# A nanobody against a β-hydroxyacyl-ACP dehydratase

Target, a Verrucomicrobiota β-hydroxyacyl-ACP dehydratase or one domain of it: MNKPLTPHGPGFRFLDSFECLDTKGIGTWHLDRNLWFFKDHFPGNPIAPAALLMEFAAQAAGALWMRGCGEPDAALFVASIDAMRIQSAALPDDSLTATTTLVKELGPLAQFEFEITAGQRAVAKGRITLSRQLARSEAG

Starting nanobody (VHH): QVQLQESGGGLVQAGGSLRLSCAVSGIEFRLYSMYWYRQAPGKQRELVAIITSDGTTVYADSAKGRFTISRDNTKNTVYLQMDNLKPEDTAVYYCNAYRLFQGYWGQGTQVTVSS

Computed backbone of the complex, before any changes:
């Protein structure tokens, strides 16, 4: 009996596996060549959208944070993304790893650094801040 | 039928080395993250090392600098090279494969480190 790694439904789950070790969250995603976005992004030149790489990193960071608090079903929201850099294309049949590290926590917010690799290739890096709350005036 | 078979355990004196192997069949091995866990008597099972499908490795503090995880996708095998072994490393070692909410475990191999 397997339990989802995040609260997402199957069409938006980008974590094939996830585990914590050495204060890091380690998430994986295999880019099956038949994934829905490759047909149209771009026709004849399939490349994973950078926005979905960001979502993959966010899901890995969320899994790391929820593993620490014991609430794997909690909804988490992206509060900000900064310093994101795409370093190379993510292509059909790539196996991706997102390595995430908690940088700091402040109230309902947590900031993470992430790196995405495909084997020896650096794919992306950046910082993501997640919130346990929808954006409200009390966020600080 | 998915099978994970550990081997390479045994009795070794402190400071010695062992190489564990885990042969995997029944899955598309190259797509799975592979893990080594260990469980000493009376203790909780603990994660020792990770190697992802893309080859990224991560180690528990207790293993850093002494243990090396590796994989050979042509042989569907994951390895744990354990050097400078200590009595505290005495445990049953299990390999684990995980992907898409499906996890598989081997039956374990005993490692005993004598002082």
């Amino acid at each position: 009996m397997n339990k989802p790694l995040t609260p997402h439904g199957p069409g938006f789950r980008f974590l094939d596996s996830f585990e914590c070790l050495d204060t890091k969250g380690i998430g994986t995603w295999h880019l099956d060549r038949n994934l829905w976005f490759f047909k149209d992004h771009f026709p004849g030149n399939p490349i994973a959208p950078a926005a979905l790489l960001m979502e993959f990193a966010a899901q890995a960071a969320g899994a790391l944070w929820m593993r620490g608090c014991g609430e794997p079903d909690a909804a988490l929201f992206v509060a900000s993304i900064d310093a994101m850099r795409i370093q190379s294309a993510a292509l059909p049949d790539d196996s991706l790893t997102a390595t995430t590290t908690l940088v700091k926590e402040l109230g309902p917010l947590a900031q993470f650094e992430f790196e995405i690799t495909a084997g020896q290739r650096a794919v992306a890096k950046g910082r993501i801040t997640l919130s346990r709350q929808l954006a409200r005036s009390e966020a600080g | 039928q998915v099978q994970l078979q550990e081997s390479g355990g045994g009795l070794v004196q402190a400071g010695g080395s062992l190489r564990l192997s885990c042969a995997v069949s029944g899955i598309e091995f190259r797509l799975y993250s592979m893990y080594w866990y260990r469980q000493a008597p009376g203790k909780q099972r603990e994660l020792v090392a990770i190697i992802t499908s893309d080859g990224t490795t991560v180690y528990a503090d207790s293993a850093k600098g002494r243990f090396t995880i590796s994989r050979d996708n042509t042989k569907n095998t994951v390895y744990l090279q354990m050097d400078n072994l200590k009595p505290e490393d005495t445990a049953v070692y299990y390999c684990n494969a995980y992907r898409l909410f499906q996890g598989y475990w081997g039956q374990g191999t005993q490692v005993t480190v004598s002082s």

The site was a face of β-strands with adjoining loops, including the target's N-terminal segment. Residues are numbered sequentially along each chain, with no antibody numbering scheme. All structures and effects on binding described here were predicted by computation, and none was measured. Each variant was built from, and compared with, the current lead, which was initially the starting nanobody.

## The Asp93 edge and the N-terminal loop

The first variant combined R30G and S53N. The binder's Arg30, in CDR1, had formed a salt bridge with the target's Asp93, while Ser53, in CDR2, had grazed target Ser95. Upon these substitutions, the complex was predicted to form far less readily. No reliable pose emerged. Glycine cannot supply an ion pair, a plausible cost, although Asn53 may have contributed.

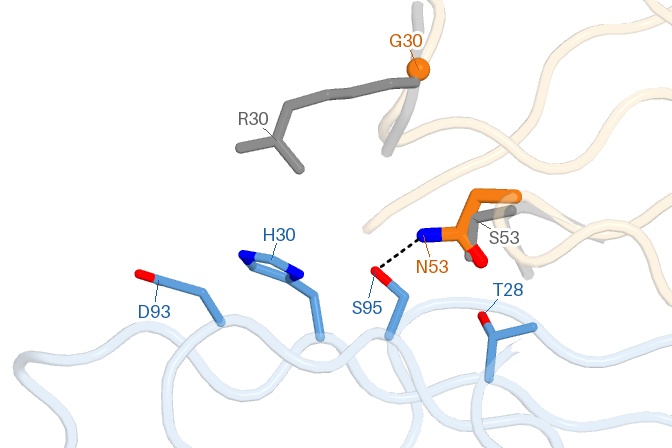
R30G and S53N near target Thr28, His30, Asp93 and Ser95, with old side chains gray, new ones orange and target residues blue. The close-ups each come from a single predicted structure, whose polar contacts are dashed; only those that persist from model to model count as bonds in the text.

I50R was paired with F101Y. Ile50, in CDR2, had rested against the target's Glu19 and Leu21. Phe101, in CDR3, had lain against target Lys3, Pro4 and Arg13, its backbone hydrogen-bonded to Asn2. Introduced together, the two were a major setback for predicted binding, leaving no dependable pose. A long, charged arginine may have been hard to accommodate beside Leu21.

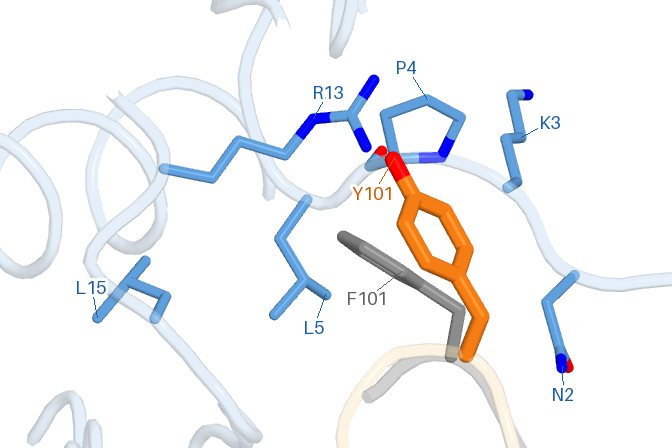
F101Y overlaid on the lead's pose, near target Asn2, Lys3, Pro4 and Arg13.

The same two residues, with the same contacts, were next replaced through I50L and F101L. When these entered the binder, predicted affinity fell steeply, and the binding mode became uncertain. Both preserved hydrophobicity, so shape may have mattered: leucine lacks both isoleucine's β-branch and phenylalanine's flat ring.

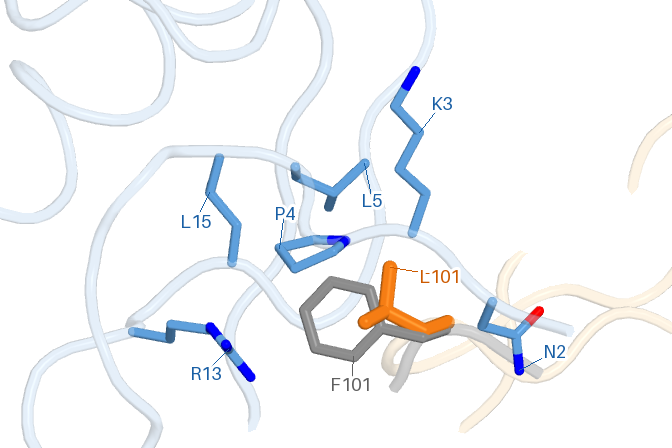
F101L overlaid on the lead's pose, near target Lys3, Pro4, Leu5 and Arg13.

Another variant joined S33A, at a CDR1 serine hydrogen-bonded to target Ser17, with F101Y, at the ring facing the N-terminal loop. Upon this pair, the modelled complex formed more readily, and the variant became the current lead.

Ala33 only brushed Ser17. Tyr101 lost the backbone bond to Asn2 but kept the ring's packing, reached Leu5 and hydrogen-bonded to Arg13. In CDR2, Ile50 gained contact with target Ile26, Asp54 touched Ala118, and Thr56 hydrogen-bonded to Thr117. Neither substitution could be credited alone, but tyrosine's acceptance here pointed to I50R as the likelier liability earlier.

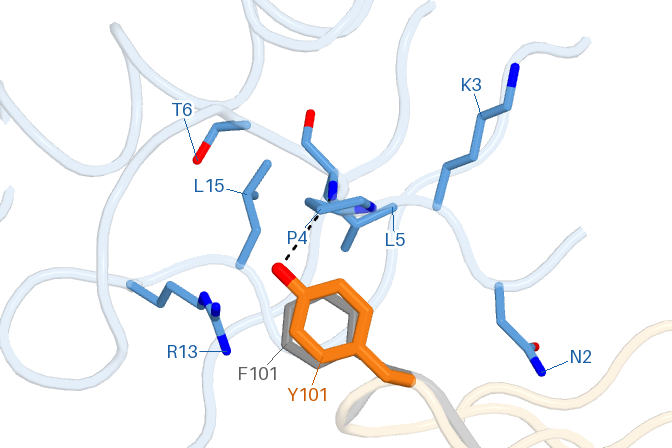
F101Y among target Lys3, Pro4, Leu5 and Arg13.

## The strand face and its charge pairs

S53E and V58R both altered CDR2, where Ser53 had lightly touched the target's Thr28 and Ser95, and Val58 had covered Leu21 and Ile26. Introduced into the lead, they were a severe setback for computed binding, with no trustworthy pose. Arginine probably suited that nonpolar patch poorly, though the new glutamate could also have interfered.

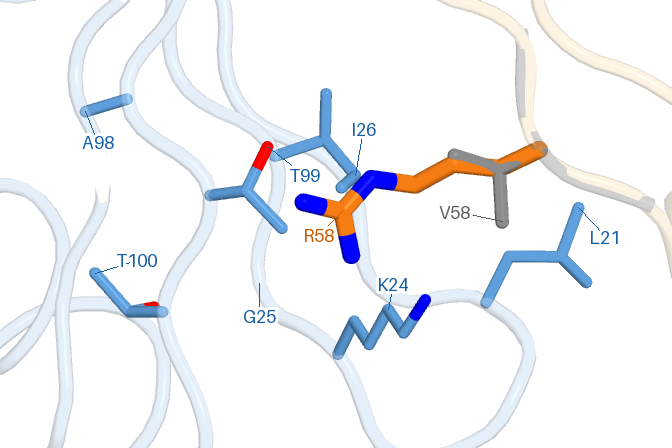
V58R overlaid on the lead's pose, near target Leu21 and Ile26.

R30H and D54T replaced the partner of target Asp93 and a well-connected CDR2 aspartate. Asp54 had hydrogen-bonded to the target's Thr97, Thr117 and Gly119 backbone, and touched Ser95 and Ala118. When both were put in, predicted affinity dropped sharply and no pose was convincing. Histidine is shorter than arginine and mostly neutral, while threonine lacks a carboxylate, so either could have broken a polar anchor.

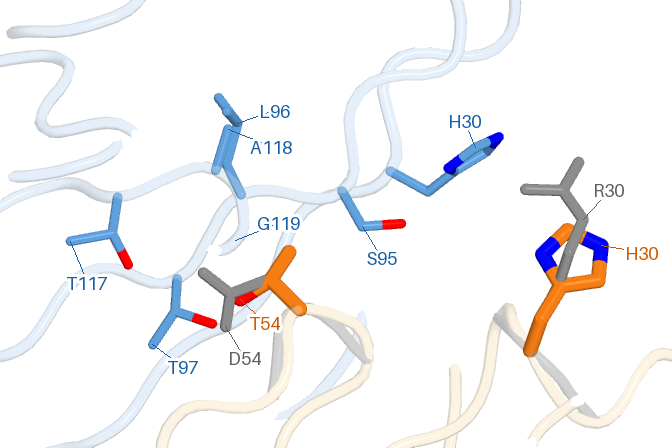
R30H and D54T overlaid on the lead's pose, near target His30, Thr97, Thr117 and Gly119.

R99F stood alone. Arg99, in CDR3, had lain against the target's Asp16 and formed a salt bridge with it. Upon this substitution, the complex was expected to form far less readily, and its geometry was left unresolved. A phenyl ring offers a carboxylate neither charge nor a hydrogen-bond donor, which suggested that the ion pair mattered.

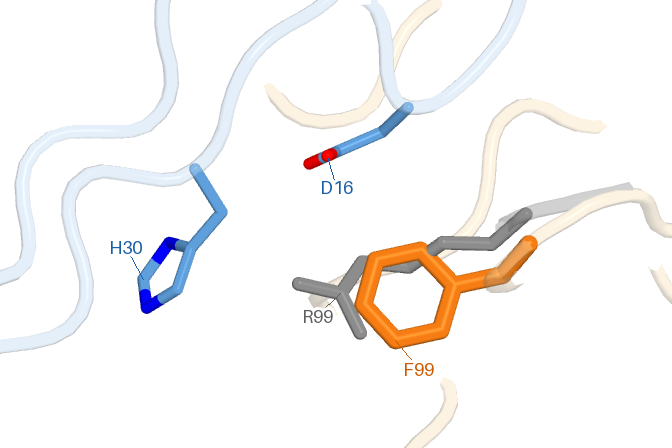
R99F overlaid on the lead's pose, near target Asp16 and His30.

L31I and D54N changed the CDR1 leucine resting on target His30 and the aspartate bonded to Thr97, Thr117 and Gly119. Introduced together, they were a large setback for predicted binding.

Ile31 still met His30. Asn54 kept the Thr97 bond and bonded to the backbones of Ser95 and Thr117, but no longer to that of Gly119. The binder's Tyr37 gained a hydrogen bond to target Glu19, whereas the Arg30–Asp93, Ile50–Glu19 and Thr56–Thr117 binder–target contacts disappeared. An amide donates hydrogen bonds where a carboxylate only accepts them, which may have rearranged the network, although Ile31 could share responsibility.

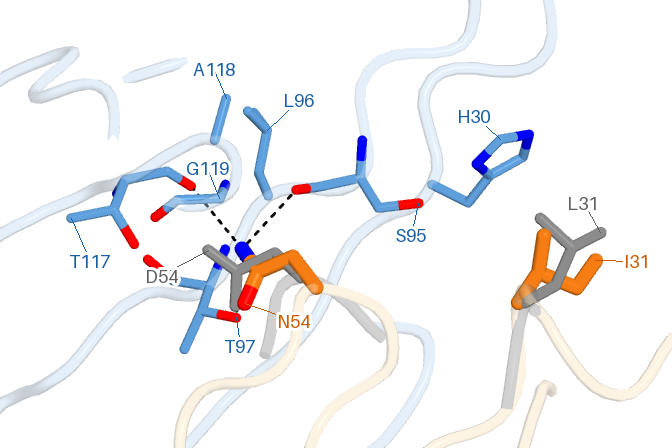
L31I and D54N near target His30, Ser95, Thr97 and Thr117.

## CDR3 around Asp16, and the Leu21 patch

Y98F and L100I both fell in CDR3. Tyr98 had leaned on the target's Ser17, and Leu100 had touched Asp16 and shared a backbone-to-backbone hydrogen bond with it. When the pair was put in, computed affinity fell markedly, with no credible pose. Either the missing hydroxyl or a β-branch crowding the bonded backbone might have been responsible.

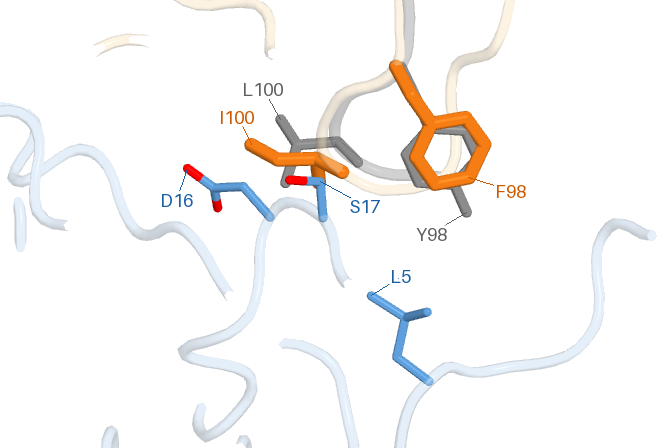
Y98F and L100I overlaid on the lead's pose, near target Leu5, Asp16 and Ser17.

L100K changed only that leucine beside Asp16. Upon this substitution, the complex was predicted to form more readily, and the variant became the current lead, carrying S33A and F101Y forward. Lys100 kept both the backbone bond and the packing, while the binder's Ile50 lost touch with Glu19. No new salt bridge appeared, so the contacts did not explain the gain. A flexible cation may simply have suited the acidic neighborhood.

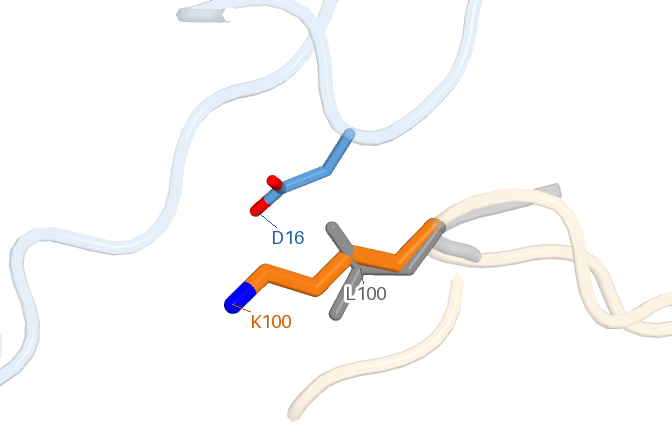
L100K beside target Asp16.

D54H was combined with Y101I. Asp54 had retained its hydrogen bonds, and Tyr101 by then lay against target Asn2, Lys3, Pro4 and Arg13, without its earlier bond to Arg13. Introduced into the lead, these were a heavy setback for modelled binding, and no reliable pose remained. The loss of the carboxylate, the tyrosine ring or both could have accounted for it.

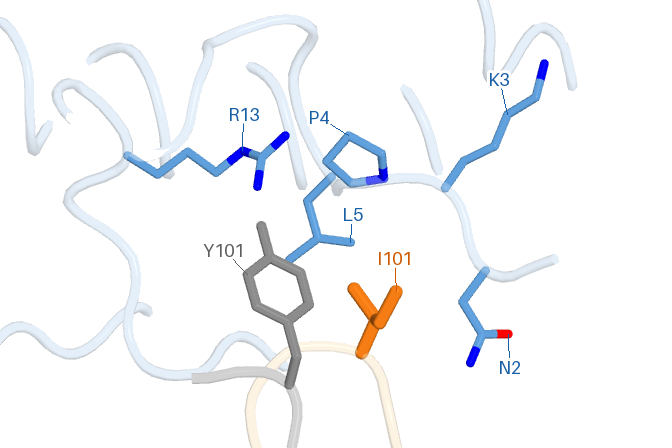
Y101I near target Asn2, Lys3, Pro4 and Arg13.

I50E and V58P replaced the two CDR2 residues covering the target's Leu21 and Ile26. When they were put in, predicted affinity dropped steeply, without a settled pose. Glutamate would bring charge to a nonpolar patch near target Glu19, and proline could distort the binder's strand.

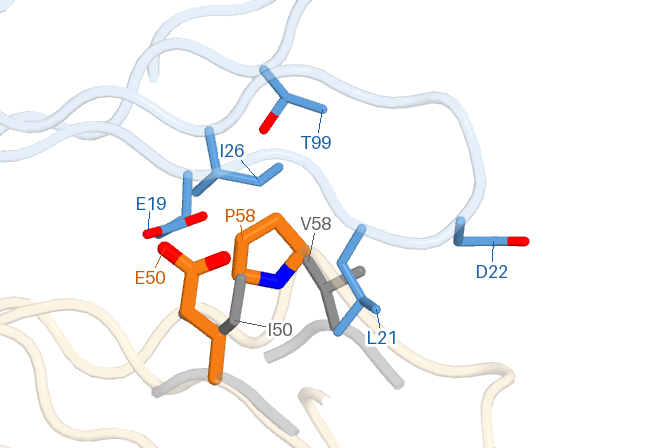
I50E and V58P overlaid on the lead's pose, near target Glu19, Leu21 and Ile26.

K100Y exchanged the lysine that touched target Asp16 and bonded to its backbone. Upon this change, the modelled complex formed far less readily, and its arrangement was uncertain. Since leucine and lysine had both been accommodated, the rigid ring's bulk was a likelier cause than lost charge alone.

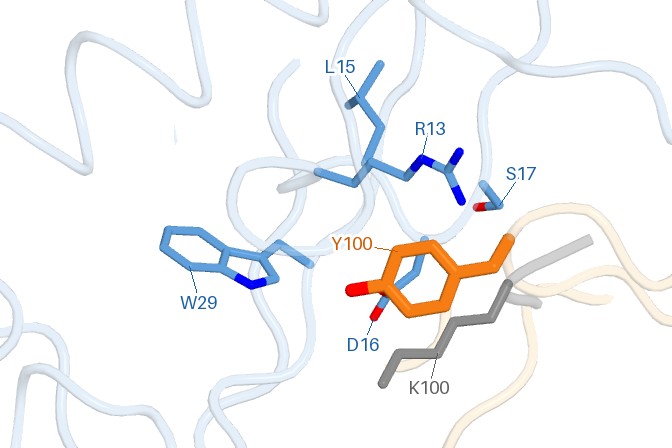
K100Y overlaid on the lead's pose, near target Arg13, Asp16 and Ser17.

## Contacts with Asn2, His30 and Glu19

G103Y added a side chain to a CDR3 glycine that had scarcely reached the target's Asn2. Introduced alone, it was a large setback for predicted binding. Tyr103 did pack against Asn2, so the contacts offered no explanation. The loop may have needed glycine's backbone freedom.

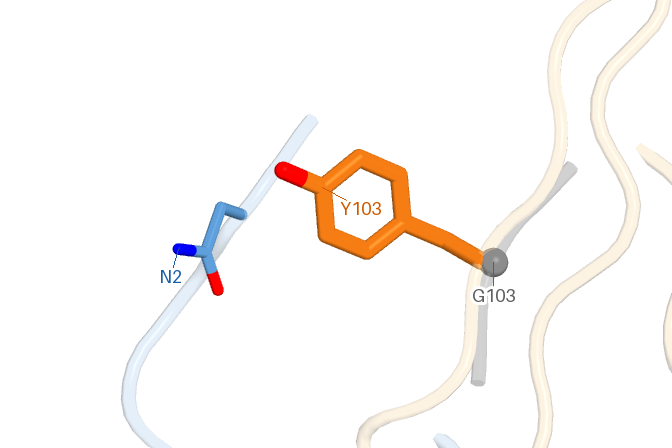
G103Y beside target Asn2.

L31H replaced the leucine lying against target His30. When it was put in, expected affinity fell sharply. His31 still touched His30, but the neighboring Arg30 of the binder lost its salt bridge to Asp93. The variant containing L31I had lost the same bridge, suggesting that Leu31 helped to position Arg30.

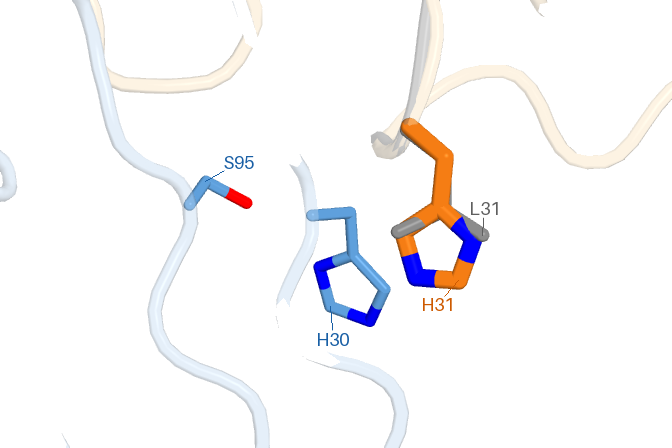
L31H near target His30 and Ser95.

Y35R was paired with S53I. Tyr35, in CDR1, had rested on the target's Glu19, and Ser53 had skimmed Thr28 and Ser95. Upon these substitutions, the complex was predicted to form far less readily, with no dependable pose. Arginine might have paired with Glu19, but losing the ring or adding bulk at position 53 apparently outweighed any such benefit.

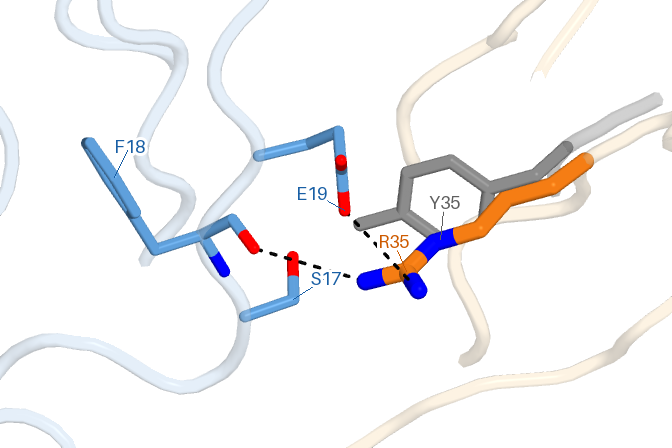
Y35R near target Ser17, Phe18 and Glu19.

## What this target asks of a binder

The best design overall carried S33A, L100K and F101Y. It was predicted to bind far better than the starting nanobody, and its interface was modelled with confidence.

Its sequence: QVQLQESGGGLVQAGGSLRLSCAVSGIEFRLYAMYWYRQAPGKQRELVAIITSDGTTVYADSAKGRFTISRDNTKNTVYLQMDNLKPEDTAVYYCNAYRKYQGYWGQGTQVTVSS

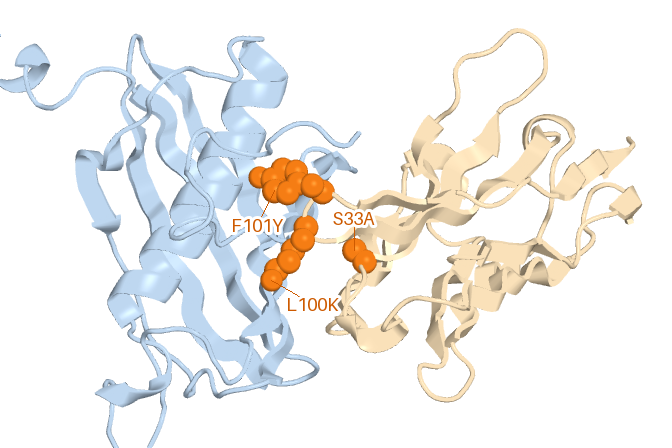
The whole final complex, with the target pale blue, the binder pale orange and side chains differing from the start as orange spheres.

The predictions favored cationic partners for the target's aspartates: Arg99 for Asp16, with a flexible Lys100 alongside, and Arg30 for Asp93, apparently supported by Leu31. Framework Lys64 also paired with target Asp22, although it was never varied.

On the strand face, they favored β-branched, nonpolar Ile50 and Val58 over the target's Leu21 and Ile26, and the Asp54 carboxylate among Thr97, Thr117 and Gly119. Aromatic residues suited binder positions 35, 98 and 101, facing Glu19, Ser17 and the N-terminal loop respectively, while positions 33, 53 and 103 stayed small. Many of these preferences rested on paired substitutions and remained tentative.

The clearest changes to avoid, each predicted to be costly by itself, were phenylalanine at 99, tyrosine at 100 or 103, and histidine at 31. Paired variants also argued against placing charge on the Leu21 patch or replacing Asp54, even with asparagine.